# Fitting a helical minibinder to the bacterial protease Prp

This site on Prp, a bacterial ribosomal processing cysteine protease, mixes nonpolar side chains with acidic ones. A binder has to cover the greasy surface while leaving the nearby carboxylates either in water or with a polar partner. All structures and outcomes described here came from computation, and none was measured at the bench.

Target sequence: MTTIRFFRNDLNFITAVECEGHTGYDVEGYDVVCAALSSIVQTAVLGLMQVAKINVDYKVDEEKGYLMVKLPKHMTEVEAHDADVVLKTLYLGASDLYEGFSDYINLEVKNNVY

Starting binder, 78 residues: SAPLRARHRLAVLMAAILAAIRRGGTTERQYEAWLRLLQRIADSVPDSEDVRRAVEERKEELRELLPEVRRQDAAAAN

Here is the predicted structure of the unmutated complex.
């Protein structure tokens, strides 16, 4: 089971994304479903860092299957717009994967993150 | 729309399957699970002929790769 968490502020902007998964589940298909989710998450991180040029807080622990990306507290208007487009696109893709593979993926939304 | 979302799931899942086969170490049990996951996508939008056809095309593509999956599976059994 892989969990993806979206953290939203009071204005419904996504401010952070966290992925956590466990290797060693004996469920056939888990590896490719998790790889599909990881691919769109890592693409979104590239979009934030390389296209939008946002200095995100980015943490990876490959042994635990953990990834976290967090937006900085202060962004320009252009950066805030670009981040919103990227992260809402990621949310759409993750939601689609969750709909199709909810026995492999857990999707959580945490509100009121300051 | 539901058919567009299903096509998105199909594209992303198929890309991951093909990448797994390219890396090697795949098994026939994984192959069988992949066919079931692809079929689940078609079943999620039963009224969409477009999605059903696209899924069948991807399943046929995957069936053409079964000899390669079997070679990888046999290589792991030493």
């Amino acid at each position: 089971m892989t969990t993806i968490r979206f953290f939203r502020n009071d204005l419904n902007f996504i401010t952070a994304v966290e992925c956590e998964g466990h290797t060693g589940y004996d469920v056939e298909g888990y590896d490719v479903v998790c790889a599909a989710l990881s691919s769109i998450v890592q693409t979104a991180v590239l979009g934030l860092m390389q296209v939008a040029k946002i200095n995100v807080d980015y943490k990876v622990d490959e042994e635990k299957g953990y990834l976290m990306v967090k937006l900085p507290k202060h962004m320009t208007e252009v950066e805030a717009h670009d981040a919103d487009v990227v992260l809402k696109t990621l949310y759409l893709g993750a939601s689609d994967l969750y709909e199709g593979f909810s026995d492999y993926i857990n999707l959580e939304v945490k509100n009121n993150v300051y | 729309s539901a058919p567009l979302r299903a096509r998105h799931r199909l594209a992303v899942l198929m890309a991951a399957i093909l990448a797994a086969i390219r890396r090697g170490g795949t098994t026939e049990r994984q192959y069988e699970a992949w066919l079931r996951l692809l079929q689940r996508i078609a079943d999620s939008v039963p009224d969409s002929e477009d999605v059903r056809r696209a899924v069948e095309e991807r399943k046929e593509e995957l069936r053409e790769l079964l000899p390669e999956v079997r070679r990888q599976d046999a290589a792991a059994a030493n």

Each mutant was made from the running best and compared with it.

## A33L + L37E

On the binder's second helix, Ala33 touched target Glu28, and Leu37 lay against target Gly29, Phe101 and Tyr104. Predicted binding was greatly reduced, and the mutant had no reliable pose. A carboxylate beside aromatic rings and an acidic loop was probably costly, although Leu33 may have contributed.

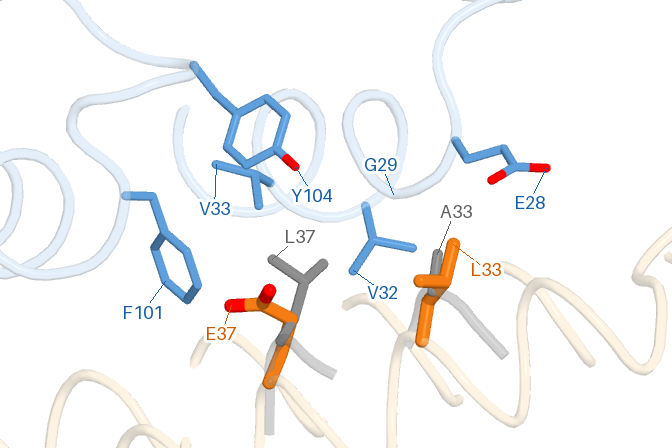
L37E and A33L near target Glu28, Phe101 and Tyr104, with old side chains gray, new ones orange and target residues blue. Each close-up shows one of several predicted models, with close polar atoms joined by dashes; the text follows the consensus of the predictions, so the two can differ.

## R9K + R36N

Binder Arg9, on the first helix, lay across target Asp96, Leu97, Gly100 and Phe101 and paired with Glu99, while binder Arg36 paired with target Glu28. Predicted binding was essentially unchanged, so the starting design stayed. Lys9 kept most of the packing, Asn36 made no lasting contact, and binder Arg40 gained a hydrogen bond to the target's Gly100 backbone. The lost salt bridges seemed dispensable, or were offset elsewhere.

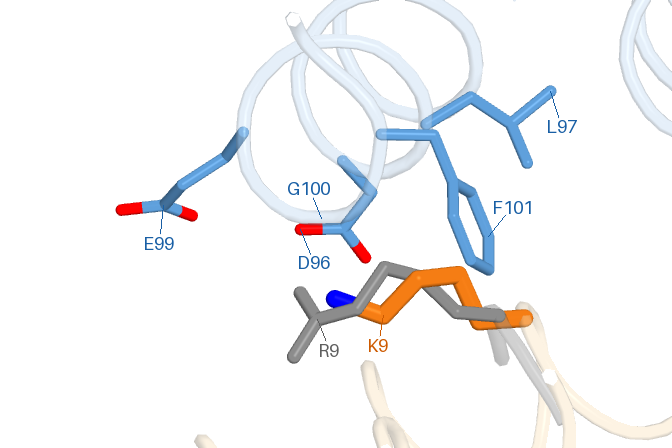
R9K beside target Asp96, Glu99 and Phe101.

## R9M + V12E + I17M

Binder Arg9 paired with target Glu99, while Val12 and Ile17 touched target Ala36 and Val32, respectively. Replacing them reduced predicted binding and left the placement uncertain. I suspect the charge of Glu12 against a nonpolar surface, but the methionines were not tested separately.

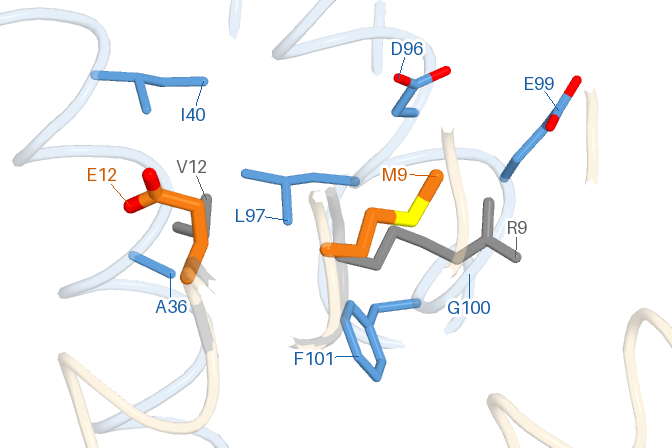
R9M and V12E, overlaid on the earlier design's pose, near target Ala36, Asp96 and Glu99.

## L13F

Binder Leu13 sat against target Val32 and Phe101. With phenylalanine there, predicted binding was reduced, and no convincing complex emerged. The side chain was still nonpolar, so the rigid, larger ring probably fitted poorly.

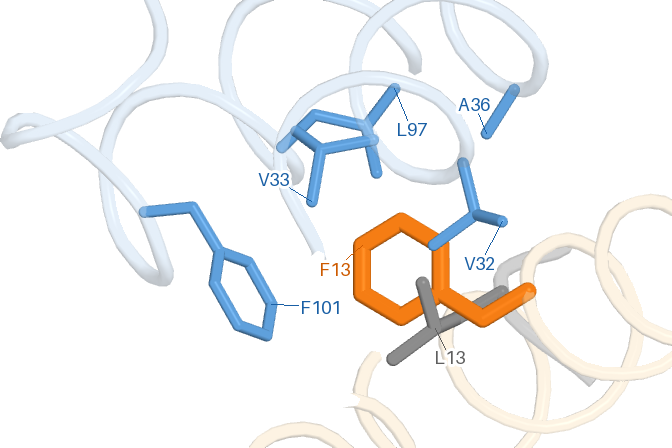
L13F among target Val32, Val33, Leu97 and Phe101.

## R29K + L37W

Binder Arg29 only grazed target Glu28, whereas Leu37 rested on target Gly29, Phe101 and Tyr104. This pair sharply reduced predicted binding. The binder could not be placed reliably, and the bulky indole seems a likelier cause than the conservative lysine.

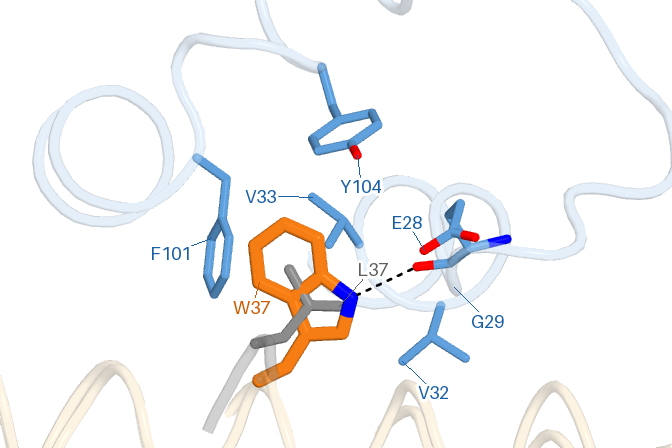
L37W near target Gly29, Phe101 and Tyr104.

## A33V + L37G

These mutations enlarged binder Ala33, next to target Glu28, and removed the Leu37 side chain from the target's aromatic patch. Predicted binding was again greatly reduced, with no trustworthy pose. Glycine would both give up packing and loosen the helix. Charged, large and absent side chains at position 37 all fared badly, suggesting that leucine's size and chemistry mattered, though each came with another mutation.

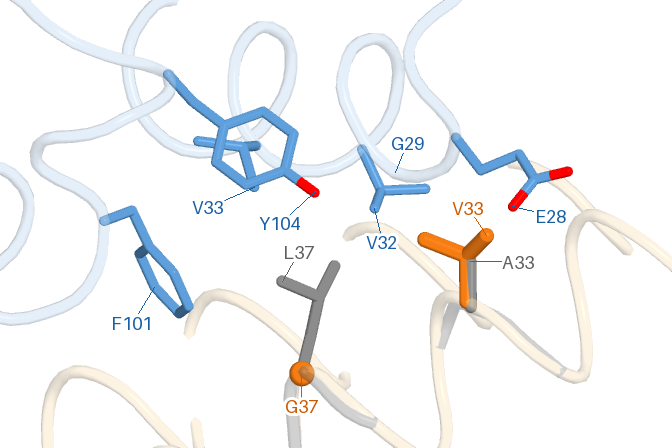
L37G and A33V, overlaid on the earlier design's pose, near target Glu28, Phe101 and Tyr104.

## W34Y

Binder Trp34 leaned on target Val32. Tyrosine greatly improved predicted binding, and this mutant became the running best. Tyr34 kept that contact, reached target Gly29 and Asp31, and hydrogen-bonded to Asp31. A phenol probably suited this boundary because it offered a ring to the valine and a hydroxyl to its polar neighbor.

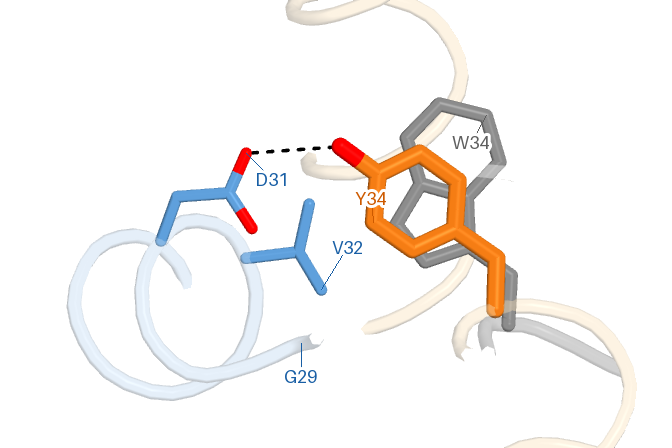
W34Y beside target Gly29, Asp31 and Val32.

## H8R + R9Q

Binder His8 touched target Gly93 and hydrogen-bonded to Asp96. In the running best, binder Arg9 also paired with target Asp96 and lay along Leu97 and Gly100. Predicted binding improved, and both mutations were carried forward.

Arg8 now formed the salt bridge to target Asp96, while Gln9 hydrogen-bonded to that residue's backbone. Dividing the work between a charged and a neutral donor may have helped. Elsewhere, binder Arg5 gained packing against target Glu99, and binder Arg36 regained its pairing with target Glu28.

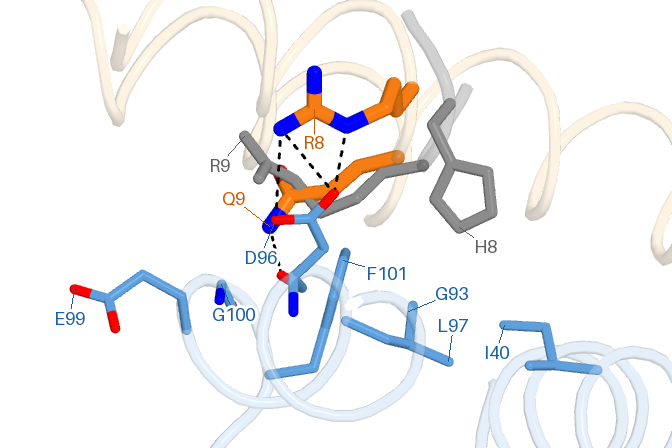
R9Q and H8R near target Gly93, Asp96 and Leu97.

## R5K + Q9E + Y34E

Binder Arg5 lay against target Asp96 and Glu99, Gln9 bonded to the target's Asp96 backbone, and Tyr34 engaged target Asp31 and Val32. The combination reduced predicted binding severely, leaving no dependable pose. The new glutamates would face target aspartates, so repulsion is plausible, compounded by loss of the ring.

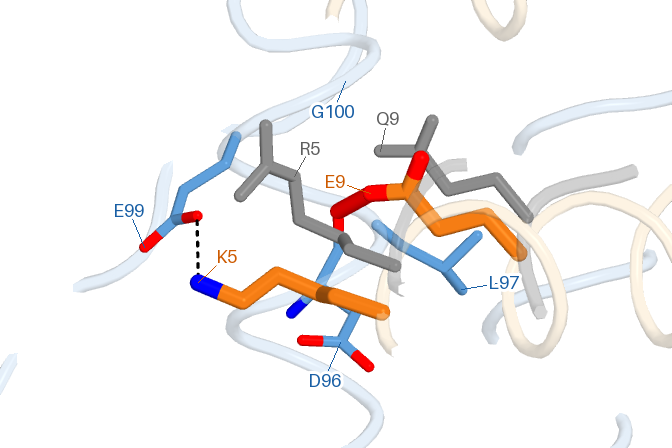
Q9E and R5K beside target Asp96 and Glu99.

## V12L + L13I + M14Y

Binder Val12 touched target Ala36 and Ile40, Leu13 touched target Val32, Val33 and Phe101, and Met14 had no persistent partner. The result was improved predicted binding and a new running best. Leu12 reached target Ile40 and Leu97, Ile13 held target Val33 and Phe101, and Tyr14 stayed off the interface. A better nonpolar fit is a reasonable guess, but no single mutation can take the credit.

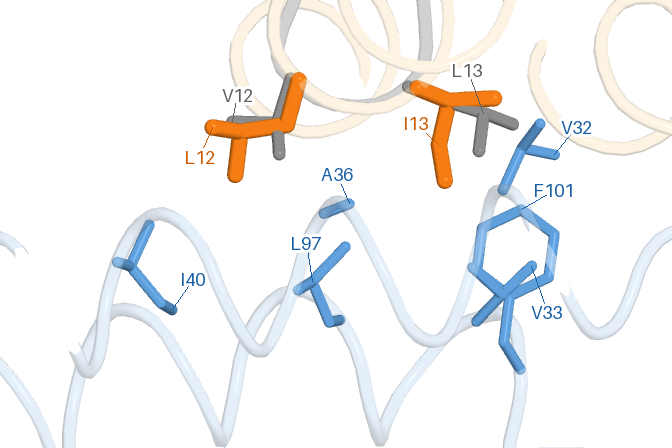
L13I and V12L among target Val33, Ile40, Leu97 and Phe101.

## A15P + A20V

Binder Ala15 made no stable contact, and Ala20 just brushed target Asp31 and Val32. Together the mutations improved predicted binding and were kept. Val20 settled against those same residues, while binder Ile13 picked up target Val32 and binder Ala16 picked up target Ala35. The larger valine may have filled a gap. Pro15 stayed clear of the target, and since proline usually strains a helix, it may have either adjusted the fit or merely been tolerated.

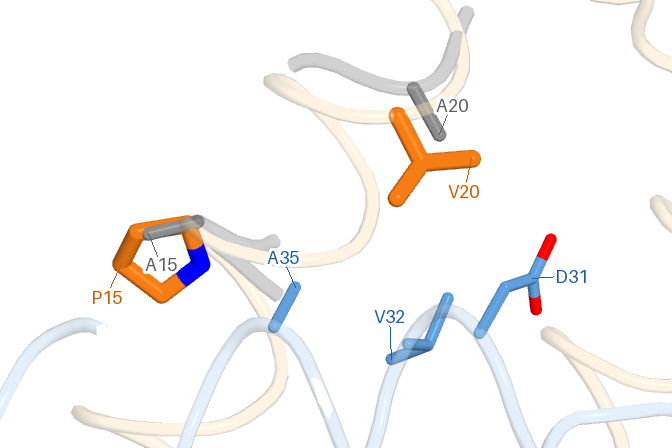
A20V and A15P with target Asp31, Val32 and Ala35.

## I13T

Binder Ile13 now nestled among target Val32, Val33, Leu97 and Phe101. Predicted binding was reduced by the change to threonine, which retained only Phe101. Both side chains are beta-branched, so the smaller size and the hydroxyl in a greasy setting were the likely costs.

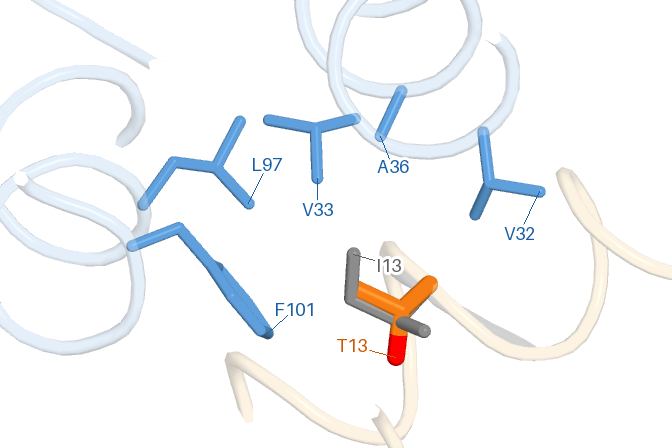
I13T among target Val32, Val33, Leu97 and Phe101.

## L4A + Q9R

Binder Leu4 had no regular contact, while Gln9 touched target Asp96 and bonded to its backbone. A large reduction in predicted binding followed. Yet Arg9 kept the hydrogen bond, spread over target Leu97, Gly100 and Phe101, and paired with Glu99. Ala4 remained off the interface, and binder Val20 lost target Asp31. These contacts do not readily explain so large a drop.

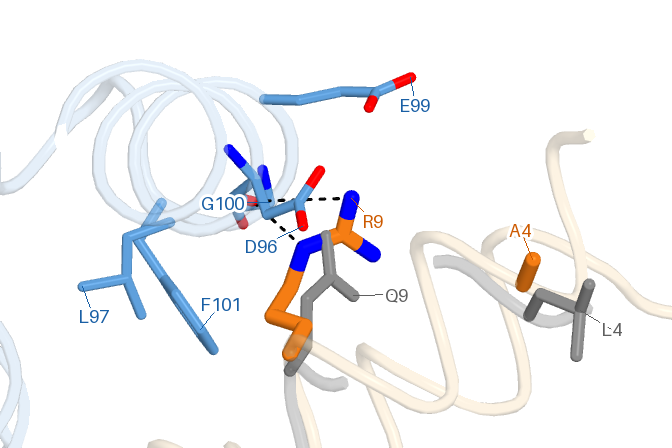
Q9R and L4A with target Asp96, Glu99 and Phe101.

## R8Q

Binder Arg8 formed a salt bridge with target Asp96. This mutation alone greatly reduced predicted binding. Gln8 scarcely reached the aspartate, suggesting that arginine's charge and length were important in this background.

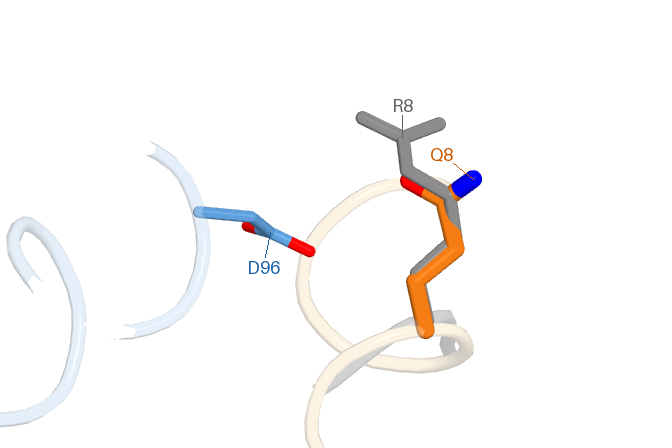
R8Q beside target Asp96.

## R5H + Y34S

Binder Arg5 made salt bridges to target Asp96 and Glu99, and Tyr34 covered target Gly29, Asp31 and Val32. Predicted binding was strongly reduced. His5 reached the same acids through hydrogen bonds instead, while Ser34 lost the bond to target Asp31 and only skimmed Val32. Weaker charge pairing, the missing ring, or both could have been responsible.

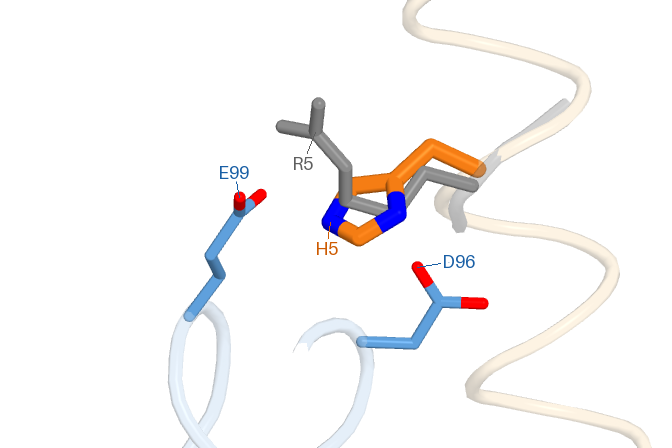
R5H beside target Asp96 and Glu99.

## Q9R + L12A

Binder Gln9 held the backbone of target Asp96, and Leu12 rested on target Leu97. The mutant showed greatly reduced predicted binding. Ala12 hardly reached the target. Arg9 paired with target Glu99, but binder Arg5 lost its packing there, and binder Val20 lost target Asp31. Lost nonpolar bulk probably hurt, although both mutants that restored Arg9 fared badly, so it may share the blame.

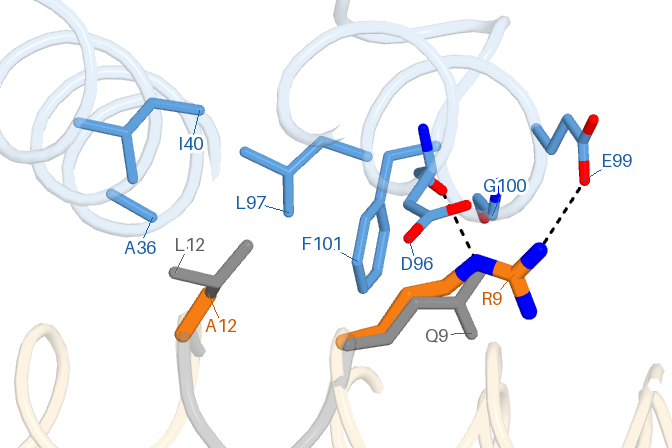
Q9R and L12A near target Ala36, Asp96, Leu97 and Glu99.

## The final design

The overall best carried H8R + R9Q + V12L + L13I + M14Y + A15P + A20V + W34Y. Its predicted binding was greatly improved over the start, and its interface was modelled with confidence.

Final sequence: SAPLRARRQLALIYPAILAVIRRGGTTERQYEAYLRLLQRIADSVPDSEDVRRAVEERKEELRELLPEVRRQDAAAAN

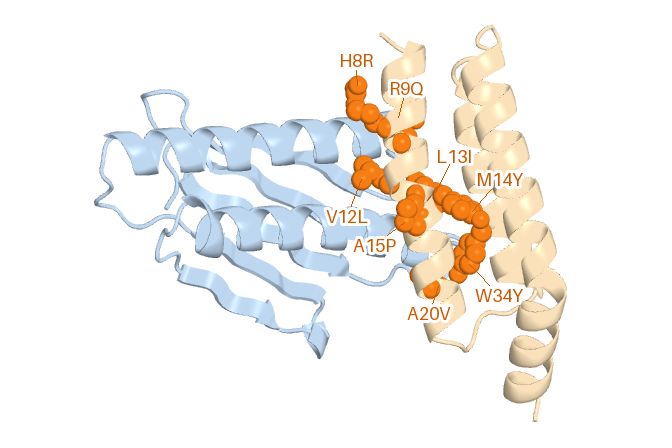
The final complex, with the target pale blue, the binder pale orange and side chains that differ from the start as orange spheres.

## What this target wants

The predictions favored an aliphatic center, with binder Leu12, Ile13, Ala16, Ile17, Val20, Leu37 and Ile41 covering the patch around target Val32, Val33, Leu97 and Phe101. Position 13 accepted leucine or isoleucine but did worse with phenylalanine or threonine, and every mutant that replaced Leu37 did far worse.

At the acidic rim, they favored well-placed polar partners, most clearly Tyr34 for target Asp31 and Arg8 for target Asp96. Binder Arg5 and a neutral Gln9 also belonged to the preferred arrangement, though that evidence came from combined mutations. The predictions argued against adding carboxylates to the binding face, shrinking its nonpolar side chains, or forcing large rings into its center, and an extra salt bridge was no guarantee of better predicted binding.